Nanobody variants against the bleomycin resistance protein

The nanobody covers a patch of the bleomycin resistance protein formed by beta strands and neighboring loops, where aromatic rings and histidines lie among charged side chains. All binding effects described here, like the structures behind them, are computational predictions and not laboratory measurements.

Target sequence: MPKLGAITPILRIFDIAKAHEFYLGFLGFEVRFEHRFDDNAPLYTGIARDGCELHLSEHHGDGSPGSHIRIAVADIAALHRELIGKKYRFARPGLEETPWRTKEVTVGDPFGNRLTFYEDMPAPTVTDPA

Starting nanobody sequence: QVQLQESGGGLVQAGGSLRLSCAASGFTSSIFYSGWYRQAPGKEREFVAAIYFNGTTYYADSVKGRFTISRDNAKNTVYLQMNSLKPEDTAVYYCAADEKINKKFKKYWGQGTQVTVSS

Numbering runs sequentially along each chain and follows no antibody scheme. At the start, the binder's CDR1 and CDR3 loops cover target Phe33 and His35, CDR2 reaches target Tyr44, His59 and Asp62, and framework residues Tyr37 and Phe47 meet target Phe37. Each design is built on and compared with the incumbent, the best design so far.

F32M/T56S is predicted to bind far better than the start and becomes the incumbent. In CDR1, Phe32 rests against target Phe33, His35 and Tyr44, whereas Met32 finds no steady partner. In CDR2, Ser56 trades the threonine's hydrogen bond to target Asp62 for one to the backbone of target His60. The whole binder shifts, bringing its Tyr33 onto target His59. The gain may come from this new seating, and neither mutation can be credited alone.

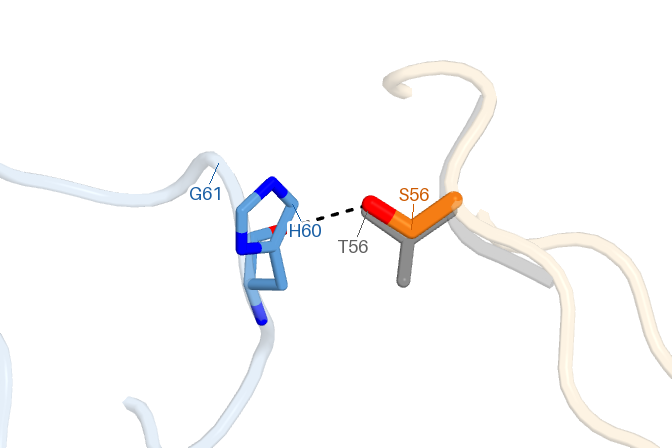
T56S near target His60 and Gly61, with the old binder laid onto the new pose, the old side chain gray, the new one orange and target residues blue. Here and below, any dashes link polar atoms that lie close in one sampled model; a bond that most other predictions lack is treated as absent in the text.

A96F, at the base of CDR3, is predicted to diminish binding sharply. Ala96 lies against target Phe37, and the variant cannot be placed on the target with confidence. A phenyl ring probably crowds the space that the target's ring occupies.

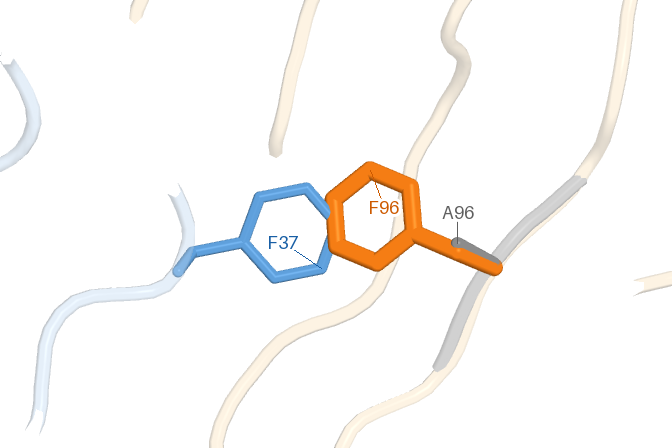
A96F beside target Phe37, with the variant laid onto the earlier pose.

Y52Q/D98M/F105L is computed to be highly unfavorable. In the incumbent, Tyr52 of CDR2 touches target His59 and hydrogen-bonds to target Asp62. In CDR3, Asp98 hydrogen-bonds to target His35, and Phe105 covers target Phe33 and His35. No reliable complex emerges with all three replaced, so their shares of the loss are unknown.

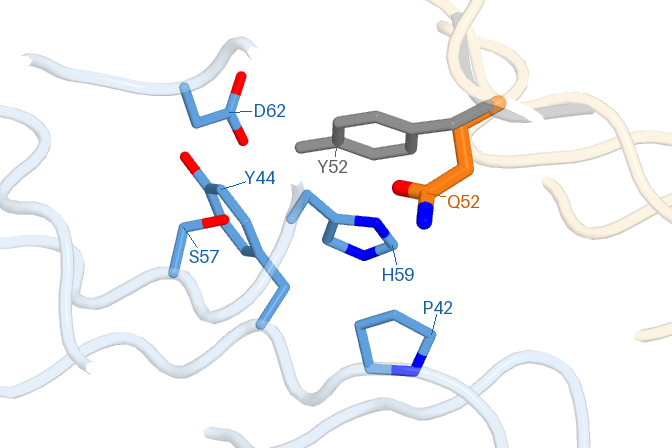
Y52Q, overlaid on the earlier pose, among target Pro42, Tyr44, Ser57, His59 and Asp62.

With D98I/F105R, the nanobody is predicted to bind far worse. Its position on the target is again uncertain, even with binder Tyr52 intact. Isoleucine cannot reproduce the aspartate's hydrogen bond and arginine lacks the phenyl ring, so either change could loosen the hold on target His35.

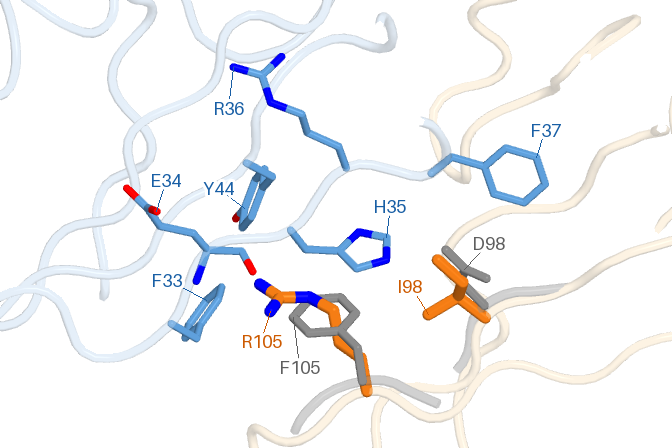
D98I/F105R, overlaid on the earlier pose, with target Phe33 through Phe37 and Tyr44.

D98E is predicted to diminish binding greatly. Asp98 contacts target His35 and Phe37, while the glutamate variant settles into no dependable pose. Because the charge is unchanged, the likely problem is reach: an extra methylene may carry the carboxylate past its histidine partner.

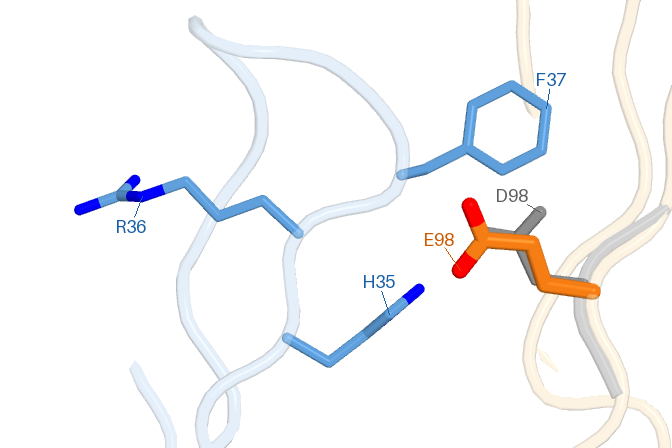
D98E, overlaid on the earlier pose, beside target His35, Arg36 and Phe37.

K103D, in CDR3, is predicted to boost binding and is carried forward. Both side chains lie against target Arg32 and Phe33. Removing a positive charge beside the arginine plausibly relieves repulsion, apparently by enough to outweigh placing aspartate near the negative target Glu53.

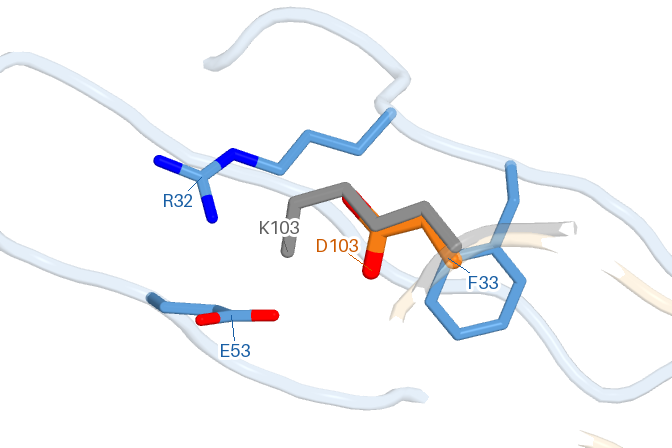
K103D with target Arg32, Phe33 and Glu53.

The pair Y33S/K107W is predicted to bind far worse. Binder Tyr33 spans target His35, Phe37 and His59; serine keeps the Phe37 contact and hydrogen-bonds to His35 but loses His59. In CDR3, Lys107 hydrogen-bonds to the backbone of target Phe37, whereas tryptophan only leans on that residue. Binder Tyr52 also leaves target Asp62. Either mutation could be responsible.

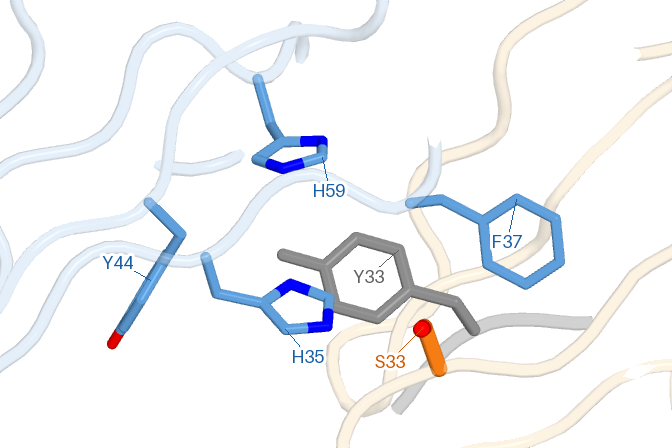
Y33S among target His35, Phe37, Tyr44 and His59.

N54T, in CDR2, leaves predicted binding about the same, and the incumbent stays. Both residues hydrogen-bond to target Asp62, but threonine exchanges contacts with target His60 and Gly61 for packing against target Tyr44. Binder Phe53 joins it there, while binder Tyr33 loses target His59. Gains and losses seem to cancel.

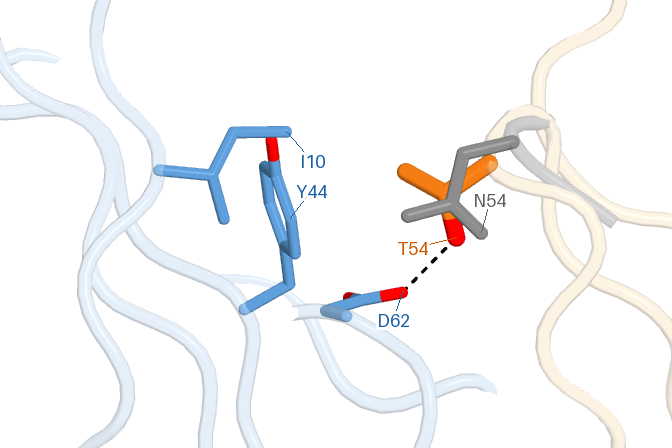
N54T near target Ile10, Tyr44 and Asp62, with the old binder laid onto the new pose.

Y33A/S34M/N54T is computed to be favorable and becomes the incumbent. Of the tyrosine's partners, Ala33 keeps only target Phe37, which binder position 34 merely grazes before and after. Thr54 again meets target Tyr44 and Asp62. Binder Met32 now settles onto target Phe33 and His35, and binder Tyr52 hydrogen-bonds to that histidine. Removing the bulky ring at position 33 may let these neighbors close in, although this design does not isolate that effect.

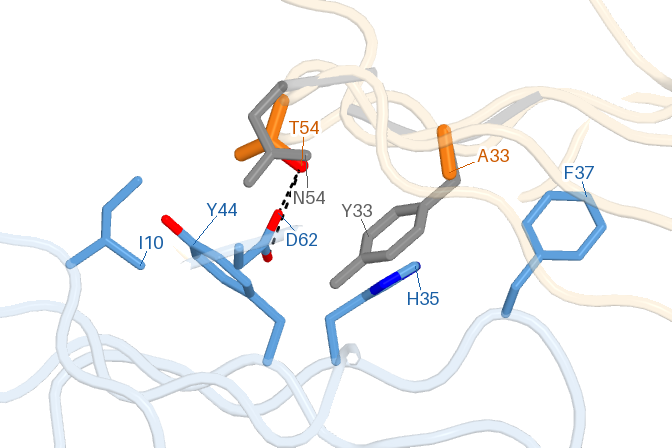
N54T and Y33A with target Ile10, His35, Phe37, Tyr44 and Asp62, the old binder laid onto the new pose.

D98K is predicted to bind worse. Lysine still lies along target His35 and Phe37, but hydrogen-bonds to the backbone of target Arg36 instead of to the histidine. Binder Lys107 also loses its bond to the target backbone. As with glutamate, the result suggests that this site suits a short hydrogen-bond acceptor.

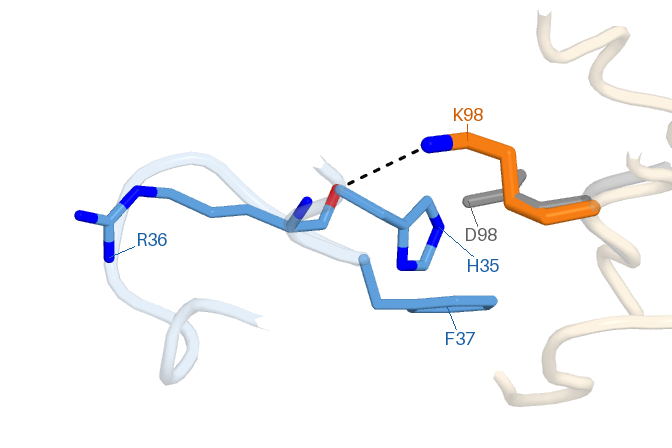
D98K beside target His35, Arg36 and Phe37.

Together, M34T/T54R/F105Q are computed to be strongly unfavorable. Binder position 34 remains marginal, and Arg54 forms a salt bridge with target Asp62. Gln105 bonds to the backbone of target Glu34 but gives up target Phe33, as does binder Met32, and binder Tyr52 loses its hydrogen bonds. The new polar contacts apparently do not repay these losses.

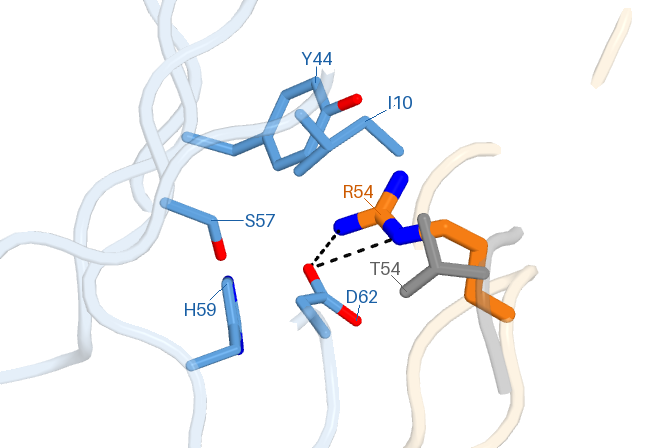
T54R among target Ile10, Tyr44, Ser57, His59 and Asp62.

D103Q is computed to be roughly neutral and is not kept. Glutamine touches target Arg32 and Phe33 just as aspartate does. This suggests that the benefit of K103D comes more from removing lysine than from adding a negative charge.

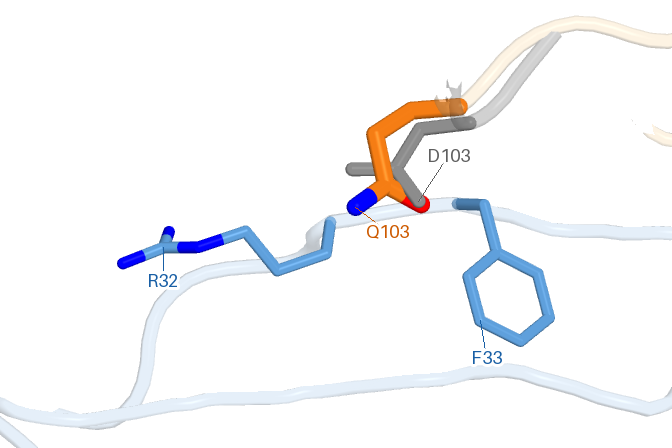
D103Q against target Arg32 and Phe33.

M34S is predicted to bind about as well as the incumbent, which keeps its methionine. Either side chain only brushes target Phe37. Since this reversal and N54T alone both change little, Y33A is the likeliest source of the gain from Y33A/S34M/N54T, perhaps in cooperation with Thr54.

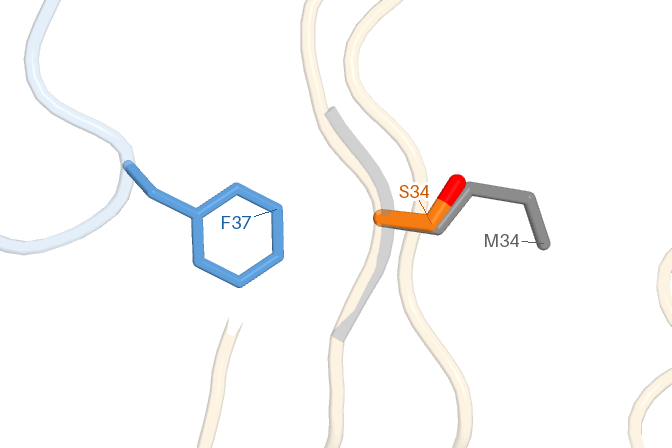
M34S near target Phe37.

F105R on its own is predicted to diminish binding. Arginine stays on target His35 and bonds to the backbone of target Glu34, but both it and binder Asp103 lose touch with target Phe33. The single mutation supports the inference that covering this target ring is worth more than an added hydrogen bond.

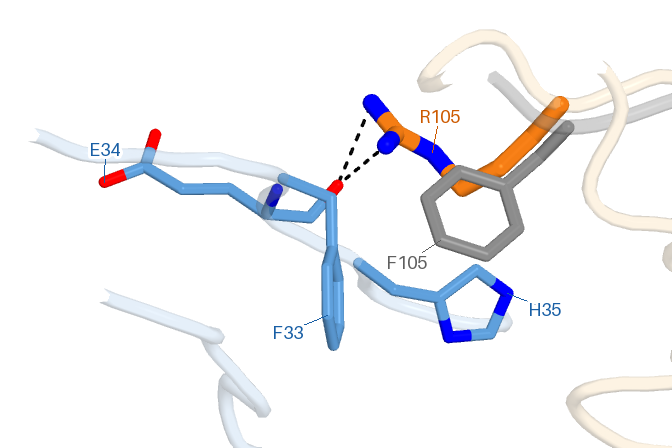
F105R with target Phe33, Glu34 and His35.

For M32W/Y58V/F105S, the prediction is much worse binding. Trp32 retains target Phe33 and His35 but misses target Tyr44. In CDR2, Tyr58 lies along target Asn40, Ala41 and Pro42 and bonds to the backbone there, whereas valine reaches only the proline. Ser105 loses target Phe33 and scarcely meets target His35. Packing thins in several places, so no single mutation takes the blame.

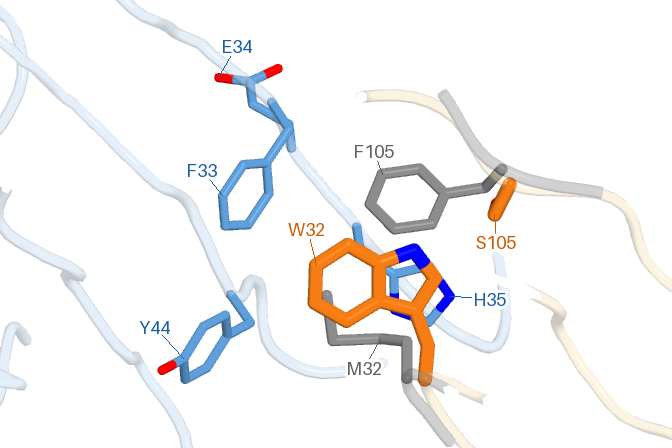
M32W and F105S with target Phe33, Glu34, His35 and Tyr44.

A33V/Y52D/D103I is predicted to diminish binding severely. Binder Tyr52 contacts target His35, Phe37, Tyr44 and His59; aspartate forfeits these and brings a like charge near target Asp62. Val33 reaches target His35 while binder Met32 withdraws from it, and Ile103 makes only faint contact with target Arg32 and Phe33. Losing the tyrosine is a plausible main cause, though it is not tested alone.

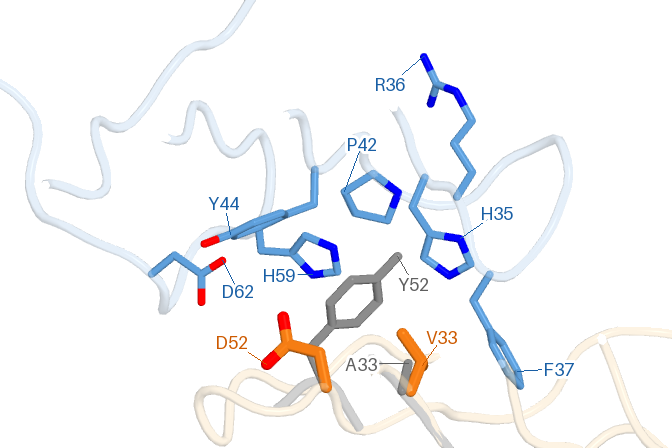
Y52D and A33V among target His35, Arg36, Phe37, Pro42, Tyr44, His59 and Asp62.

The best design overall carries F32M/Y33A/S34M/N54T/T56S/K103D. It is predicted to bind far better than the start, and its interface is modelled with confidence.

Final sequence: QVQLQESGGGLVQAGGSLRLSCAASGFTSSIMAMGWYRQAPGKEREFVAAIYFTGSTYYADSVKGRFTISRDNAKNTVYLQMNSLKPEDTAVYYCAADEKINDKFKKYWGQGTQVTVSS

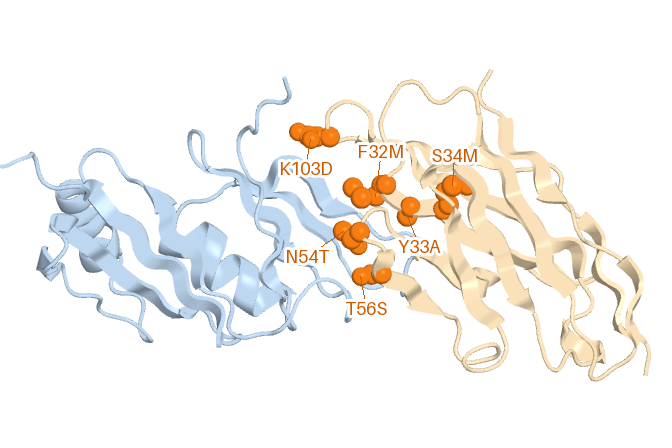
The whole final complex, with the target pale blue, the binder pale orange and side chains that differ from the start as orange spheres.

The predictions favor a binder that encloses target Phe33, His35 and Phe37. The clearest preferences are for aspartate at binder position 98, hydrogen-bonded to the histidine, and phenylalanine at 105, covering target Phe33 and His35. Around target Phe37, they favor small alanines at binder positions 33 and 96, alongside the unvaried framework rings of Tyr37 and Phe47. Binder Met32, Tyr52, Tyr58 and Lys107 extend the interface, although they are varied only in combinations, and the small hydroxyl-bearing Thr54 and Ser56 engage target Asp62.

There is more freedom at binder position 34, which accepts serine or methionine, and at 103, which accepts aspartate or glutamine. The predictions disfavor lysine beside target Arg32, a bulky ring at binder position 96, a longer side chain at 98 even with the same charge, and trading the aromatic packing at 105 for a polar contact.